# Reading a nanobody's interface with a response regulator receiver protein

The target is a response regulator receiver protein from Alphaproteobacteria.

Target sequence: MNAPRVLIVEDEAVIAMALEMFLEELGAQVVATAGNVQEALQKATSEDFDIAFLDINLNGQKAHVLPGVLERRHKPFAFVTGYGEQGVLEAHADAPVVAKPFSRDAISTALEKLKSRLPGGPIG

Starting nanobody (VHH), numbered sequentially along the chain: QVQLVESGGGLAQAGGSLRLSCAASGRLSSNYIMAWFRQPPGKEREFVAAGHWSRDRTYYADSVKGRFTISRDNAKNTVYLQMNSLKPEDTAVYYCAAAELKSGLLYRFITYWGQGTQVTVSS

Modelled complex:
């Protein structure tokens, strides 16, 4: 299987829709989205996916626990970040960071890094 | 440039239906996400529904799933919001919005806003 399954965590539906479109153009399959902290925790804990793209600032709430949940499940993830998230980014320095506003190229770069961290990741 | 003009608002009773229209002046292409937002009295504006102009992709707020449907008519350059099973909590000014996806870049959340149309749902 060379189509990674993706969880998107993003409270702005238009941004989530744009992320999904870029990821699908890049060969990924978005299998779940979450727009609030409760939904994000539920899906990060129980959904069947390979990688995640996270905005941890959800409706003004900081979902600081999400990176830890994903690490314990061995699910590579990237931050899609805006203003004011410096401390969480430092605590998870190995995770790729995509700044908002983002481009398809920035998403592509992050996606390739995450794919390389998957078991049996793509060759080249 | 794109201008968005909403219509179809008004008074409805709980359990009733309304259909909002959003007519666009100017060119809408495969590079747009169209959305509906609403602002309830005394509250911040909140997301309702979004759809891609040319692809079958839709998103809905949990509070409206199963009751509201976003659709489009490309020939009329118009986006619709069909609102069924209306509740008093749906009372709000409804805004049409558009986000332009430029090639390779999500430029911003919302590029264009309409002026809004009032929907009032009585018990």
């Amino acid at each position: 299987m060379n189509a990674p399954r993706v969880l998107i965590v993003e409270d702005e539906a238009v941004i989530a829709m744009a992320l999904e479109m870029f990821l699908e153009e890049l060969g990924a399959q978005v299998v779940a989205t979450a727009g609030n902290v409760q939904e994000a925790l539920q899906k990060a804990t129980s959904e069947d996916f390979d990688i995640a793209f996270l905005d941890i600032n959800l409706n003004g709430q900081k979902a600081h626990v999400l990176p830890g949940v994903l690490e314990r499940r061995h699910k590579p993830f990237a931050f899609v970040t805006g203003y004011g998230e410096q401390g969480v980014l430092e605590a998870h320095a190995d995770a790729p960071v995509v700044a908002k506003p983002f481009s398809r190229d920035a998403i592509s770069t992050a996606l390739e890094k995450l794919k390389s961290r998957l078991p049996g990741g793509p060759i080249g | 440039q794109v201008q968005l003009v909403e219509s179809g608002g008004g008074l409805a009773q709980a359990g009733g239906s309304l259909r909002l229209s959003c007519a666009a002046s100017g060119r809408l292409s495969s590079n747009y996400i169209m959305a509906w937002f609403r602002q309830p009295p005394g509250k911040e504006r909140e997301f309702v529904a979004a759809g891609h102009w040319s692809r079958d992709r839709t998103y809905y707020a949990d509070s409206v799933k199963g009751r509201f449907t976003i659709s489009r008519d490309n020939a009329k350059n118009t986006v619709y919001l069909q609102m069924n099973s209306l509740k008093p909590e749906d009372t709000a000014v409804y805004y049409c919005a558009a986000a332009e996806l430029k090639s390779g870049l999500l430029y911003r959340f919302i590029t264009y806003w309409g002026q809004g149309t009032q929907v009032t749902v009585s018990s």

Every structure and binding effect described here is a computational prediction rather than a measurement.

## CDR3 and the floor of the binding site

The first candidate is G51V+L105D. In the binder, G51 of CDR2 grazes target M17, and L105 of CDR3 brushes target F22, F102 and S103. When the pair is modeled, the complex is essentially unaffected, so the starting design remains the incumbent. V51 still only grazes M17, D105 has no lasting contact, and framework F47 picks up target V14. Neither substituted position seems to contribute much directly.

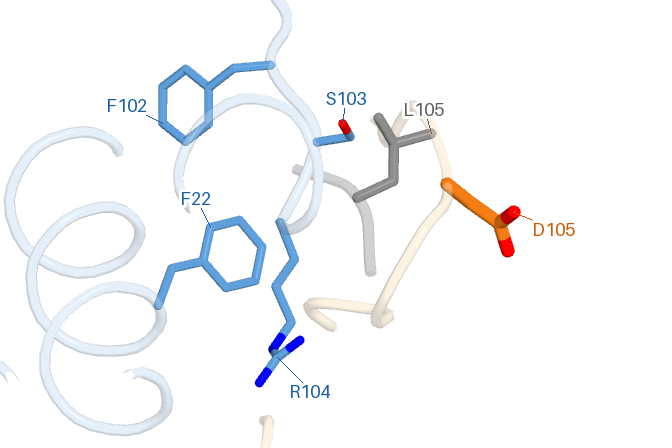
Binder L105D is shown near target F22, F102, S103 and R104, with the old side chain gray, the new one orange and target residues blue. Only one of the repeated predictions is pictured each time, with dashes for its possible hydrogen bonds; a bond that most other predictions lack is treated as absent in the text.

A35F+L106W enlarges a CDR1 alanine that just reaches target V14 and a CDR3 leucine that rests on target A18 and F102, with a main-chain hydrogen bond to the latter. The binder bearing both is predicted to engage the target less tightly than the incumbent does. No reliable pose emerges. Crowding is plausible, but either ring could be responsible.

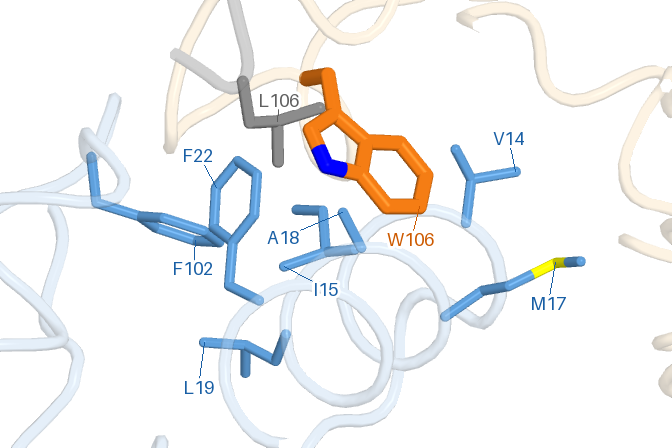
L106W is laid onto the earlier design's pose, near target I15, A18, F22 and F102.

In I33L+A50L, the CDR1 isoleucine being replaced lies across target V14, M17, A18 and M21, while the CDR2 alanine skims V14 and M17. Following these substitutions, predicted binding is reduced. The binder cannot be placed with confidence. Both positions stay hydrophobic, so I suspect a problem of shape or volume.

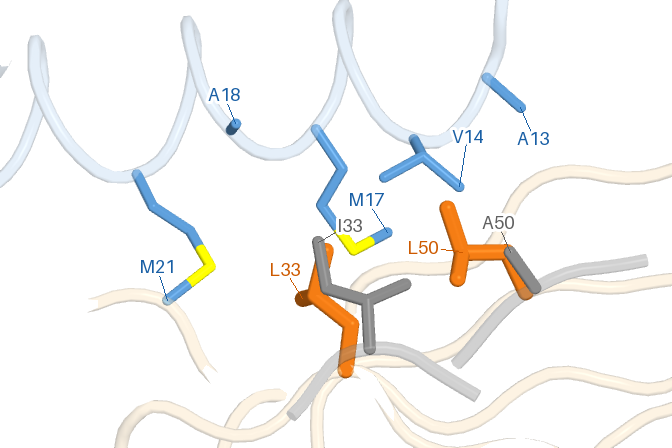
I33L+A50L is shown with target V14, M17, A18 and M21.

L106F+F109Y changes the leucine on target A18 and F102 along with a CDR3 phenylalanine on target I15. Benchmarked against the incumbent, this candidate ranks about equally for predicted binding and is not kept. F106 lies against target F22 and F102 without the main-chain hydrogen bond, Y109 keeps I15, and binder F47 adds target V14. A ring can evidently fit at 106, with gains and losses perhaps canceling.

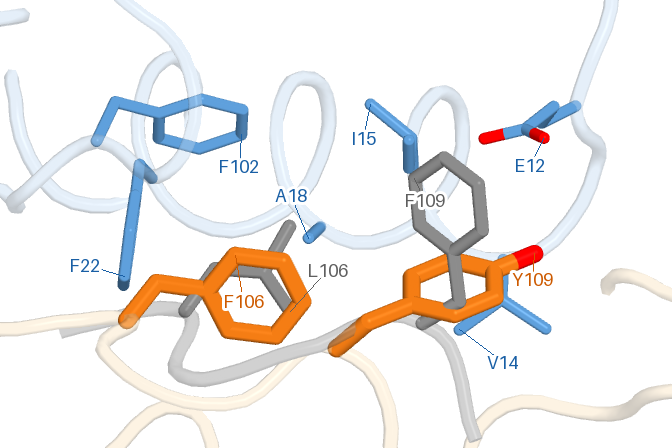
L106F+F109Y is shown with target I15, A18, F22 and F102.

E100D+L106P replaces that same leucine and shortens a CDR3 glutamate that has no persistent target contact. When these substitutions are modeled, the complex is stabilized, and the candidate becomes the incumbent. D100 remains out of contact, while P106 gives up the leucine's interactions and merely brushes target P101. Elsewhere, binder A50 settles onto target M17 and binder R55 onto target M21, as binder Y59 leaves target A16. The local contacts do not explain the gain. Proline may restrain the loop favorably, but its effect cannot be separated from the aspartate's.

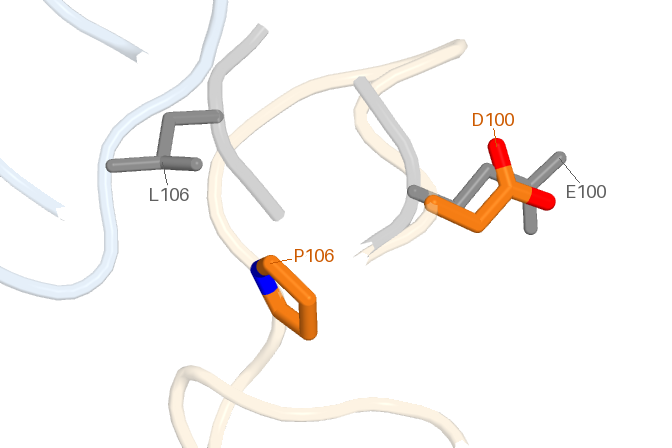
E100D+L106P is shown with the old binder laid onto the new pose and no target residue close enough to draw.

## CDR2 and the target helix

A50L+R55M alters two CDR2 residues: the alanine now against target M17, and an arginine that lies on target M21 and forms salt bridges with E24 and E25. This binder is expected to engage the target far less tightly than the incumbent does. There is no trustworthy pose to inspect, although methionine clearly cannot keep the salt bridges. Both candidates with leucine at 50 have lost ground, which suggests limited room without isolating the cause.

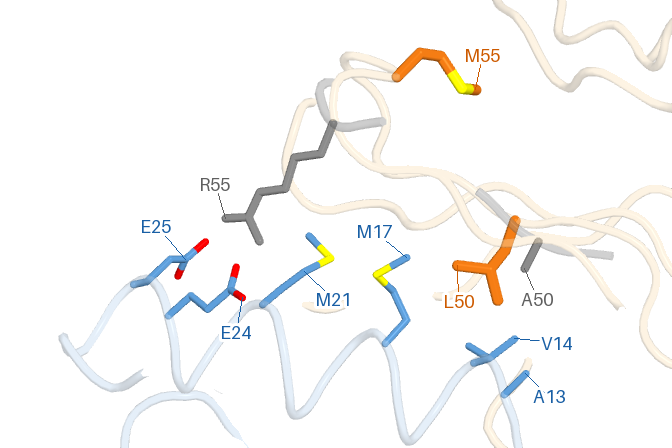
A50L+R55M is shown with target V14, M17, M21, E24 and E25.

G51Y+P106F puts rings in place of the glycine grazing target M17 and the proline grazing target P101. Following the change, computed binding is sharply reduced, and the pose is uncertain. Since phenylalanine at 106 is tolerated in an earlier candidate, tyrosine may be too large for a position that accepts valine. Losing the proline in this background could also matter.

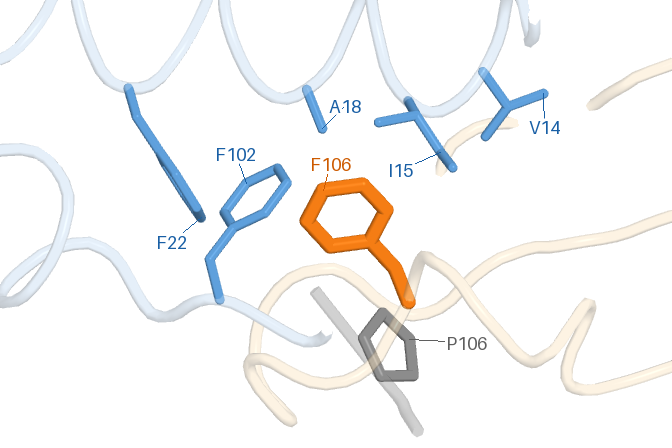
P106F is shown with target I15, A18, F22 and F102.

Next is Y59L+S103L. Binder Y59 covers target A13 and M17 and hydrogen-bonds to E20, while the binder's S103 lightly touches the target's S103 and R104. Set against the incumbent, the candidate ranks lower for predicted binding. L59 keeps only A13, and L103 finds no stable partner. Binder R55 also leaves target M21, although framework F37 gains target V14. The likeliest cost is the tyrosine's combination of packing and hydrogen bonding.

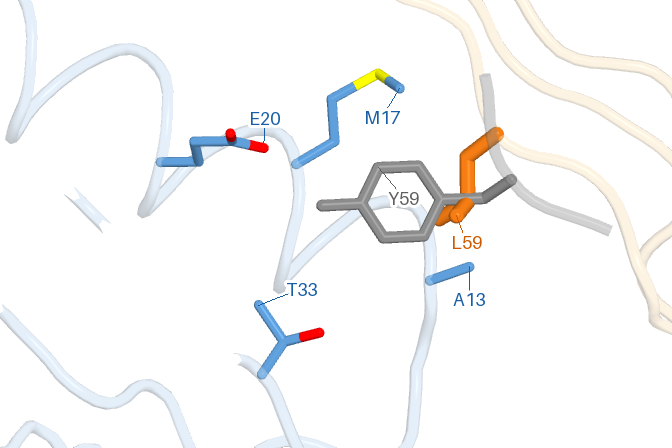
Y59L is shown with target A13, M17, E20 and T33.

A35P+Y59P replaces the same tyrosine, together with the alanine at the edge of target V14. When the two prolines are modeled, the complex is strongly destabilized. P35 meets V14 and P59 retains target A13 and M17, but the hydrogen bond is gone and the binder shifts. Its R55 trades target E25 for E20, and its Y107 takes over target I15 from F109. Either proline could distort the underlying strands, since proline lacks a backbone NH.

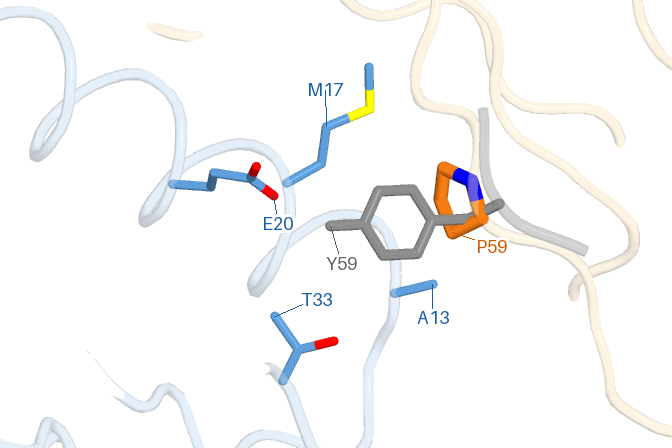
Y59P is shown with target A13, M17, E20 and T33.

H52Y is a single substitution of a CDR2 histidine that sits on target M17 and M21. The binder bearing it is predicted to engage the target more tightly than the incumbent does, and takes its place. Y52 keeps both methionines, packs against target E20, and hydrogen-bonds to E20 and the backbone of M17. Here the credit belongs to one residue, whose longer ring and hydroxyl seem to suit a hydrophobic patch with a polar edge. That apparently outweighs the loss of binder R55's salt bridge to target E25 and binder Y59's contact with target A13.

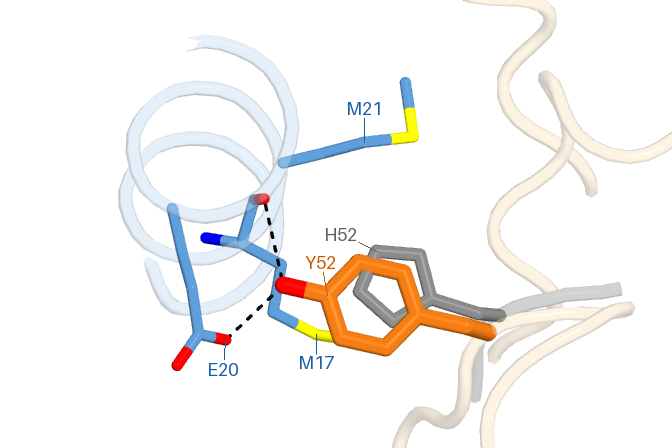
H52Y is shown with target M17, E20 and M21.

## The helix face and its rim

I33Q+G104P changes the isoleucine, which in this incumbent rests on target M17, and a CDR3 glycine that skims target F22, F102, S103 and R104. Following these substitutions, predicted binding is greatly reduced. Q33 holds no steady contact, and P104 only brushes F102. The binder moves, so that its Y52 loses both hydrogen bonds and its R57 gives up target E24 while reaching the backbone of target V30. A polar amide probably suits this hydrophobic surface poorly, though the proline may also strain the loop.

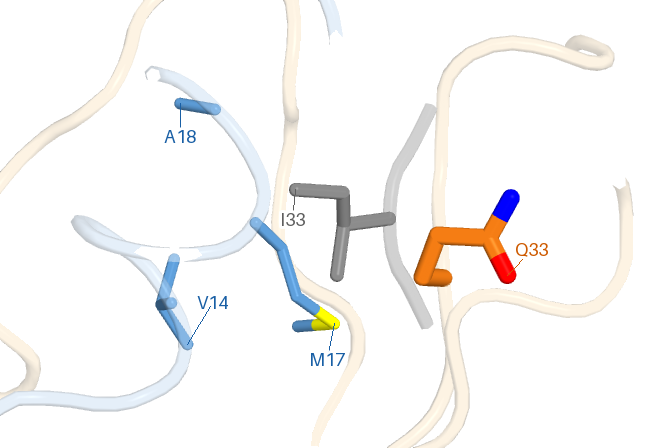
I33Q is shown with target V14, M17 and A18.

R57T+S103N replaces the CDR2 arginine that lies along target E20 and pairs with both E20 and E24, plus the binder serine beside target S103 and R104. Compared with the incumbent, this candidate ranks far lower for computed binding. T57 makes only glancing contacts, and N103 makes none that persist. Binder Y52 loses its hydrogen bonds too, and new packing on target A16 and A18 does not compensate. I infer that the arginine both complements the acidic patch and helps seat the tyrosine.

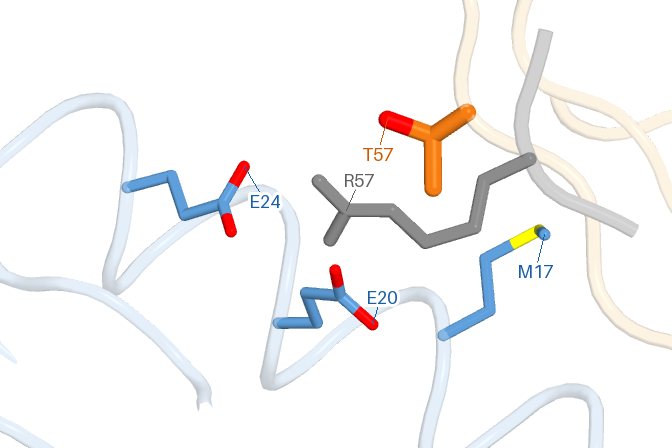
R57T is shown with target M17, E20 and E24.

Y52A+A99P changes the tyrosine engaging target M17, E20 and M21, and a CDR3 alanine just touching target V14. When this pair is modeled, the complex is markedly destabilized. A52 scarcely reaches M17, and P99 has no lasting contact. Losing the ring and hydroxyl is the simplest explanation, consistent with H52Y, although the proline may add its own cost.

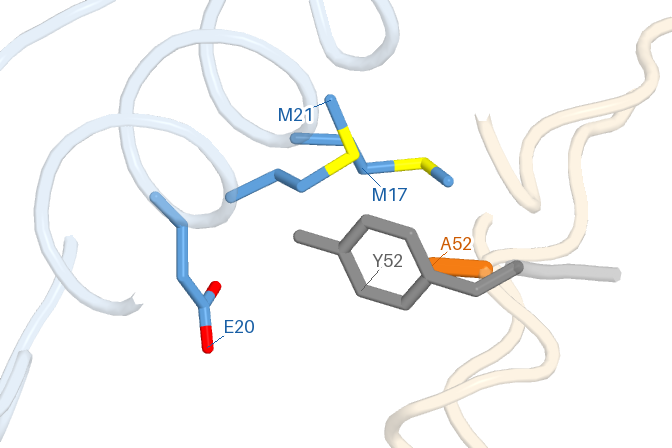
Y52A is shown with target M17, E20 and M21.

Y52D+L101I takes that tyrosine together with a CDR3 leucine nestled against target A18, M21 and F22. The resulting binder is predicted to hold the target much less tightly than the incumbent does. Without a dependable pose, I can only reason from chemistry. Aspartate would remove the ring and bring negative charge near target E20, while beta-branched isoleucine might fit the leucine's site poorly.

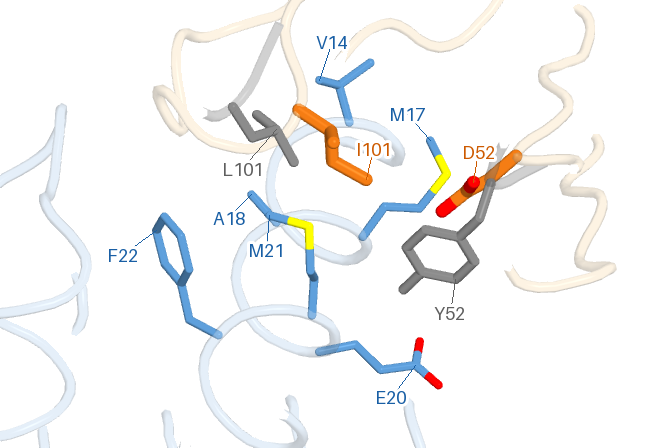
Y52D+L101I is shown with target M17, A18, E20, M21 and F22.

L28I+R108S alters a CDR1 leucine and a CDR3 arginine, neither in sustained contact with the target. Following the substitutions, predicted binding is enhanced, and this candidate becomes the incumbent. Neither new residue makes a steady contact, though binder I33 gains packing on target A18. The contacts explain little here, and an indirect effect on loop shape could come from either substitution.

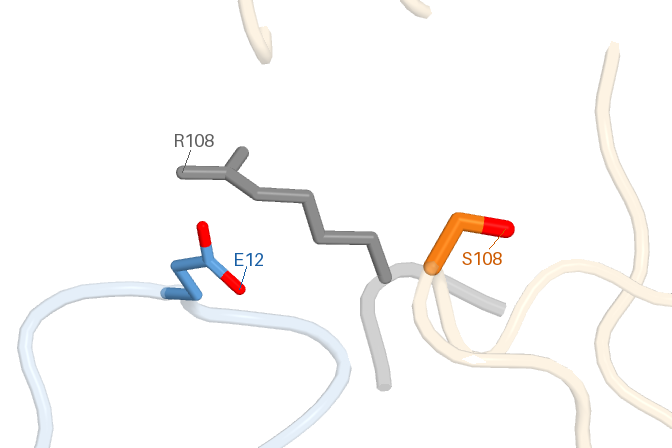
R108S is shown with target E12.

## The whole interface

The best design overall carries L28I+H52Y+E100D+L106P+R108S. It ranks far above the starting nanobody for predicted binding, and its interface is modeled with confidence.

Final sequence: QVQLVESGGGLAQAGGSLRLSCAASGRISSNYIMAWFRQPPGKEREFVAAGYWSRDRTYYADSVKGRFTISRDNAKNTVYLQMNSLKPEDTAVYYCAAADLKSGLPYSFITYWGQGTQVTVSS

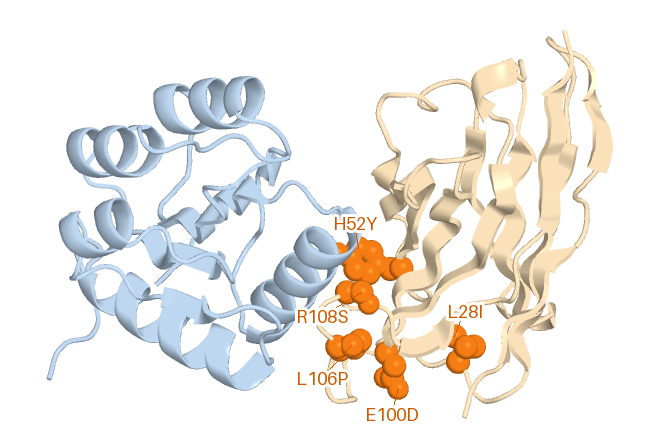
The final complex is shown with the target pale blue, the binder pale orange and the side chains that differ from the start as orange spheres.

The predictions favor hydrophobic cover over the target's helical face from A13 to F22. Binder I33 lies on target V14, M17 and A18, and binder L101 on target A18, M21 and F22. Binder F109 spans target I15 and A18 and the loop residues P101 and F102. The binder's F37, F47 and I110 close around target A13 and V14, while its small A50 fits against target M17.

Along the acidic edge, they favor binder tyrosines at 52 and 59, which pack against target M17 while hydrogen-bonding to E20. They also favor binder arginines at 55 and 57, both paired with target E24 and the latter with E20 too. Only the benefit of Y52 is isolated by a single substitution. The peripheral changes, D100 with P106 and I28 with S108, are supported only as pairs.

The disfavored candidates remove those tyrosines or arginines, alter I33 or L101, put large side chains at 35 or 50 or a ring at 51, or introduce proline at 35, 59, 99 or 104. These are the changes to avoid, bearing in mind that each is seen only alongside a second substitution.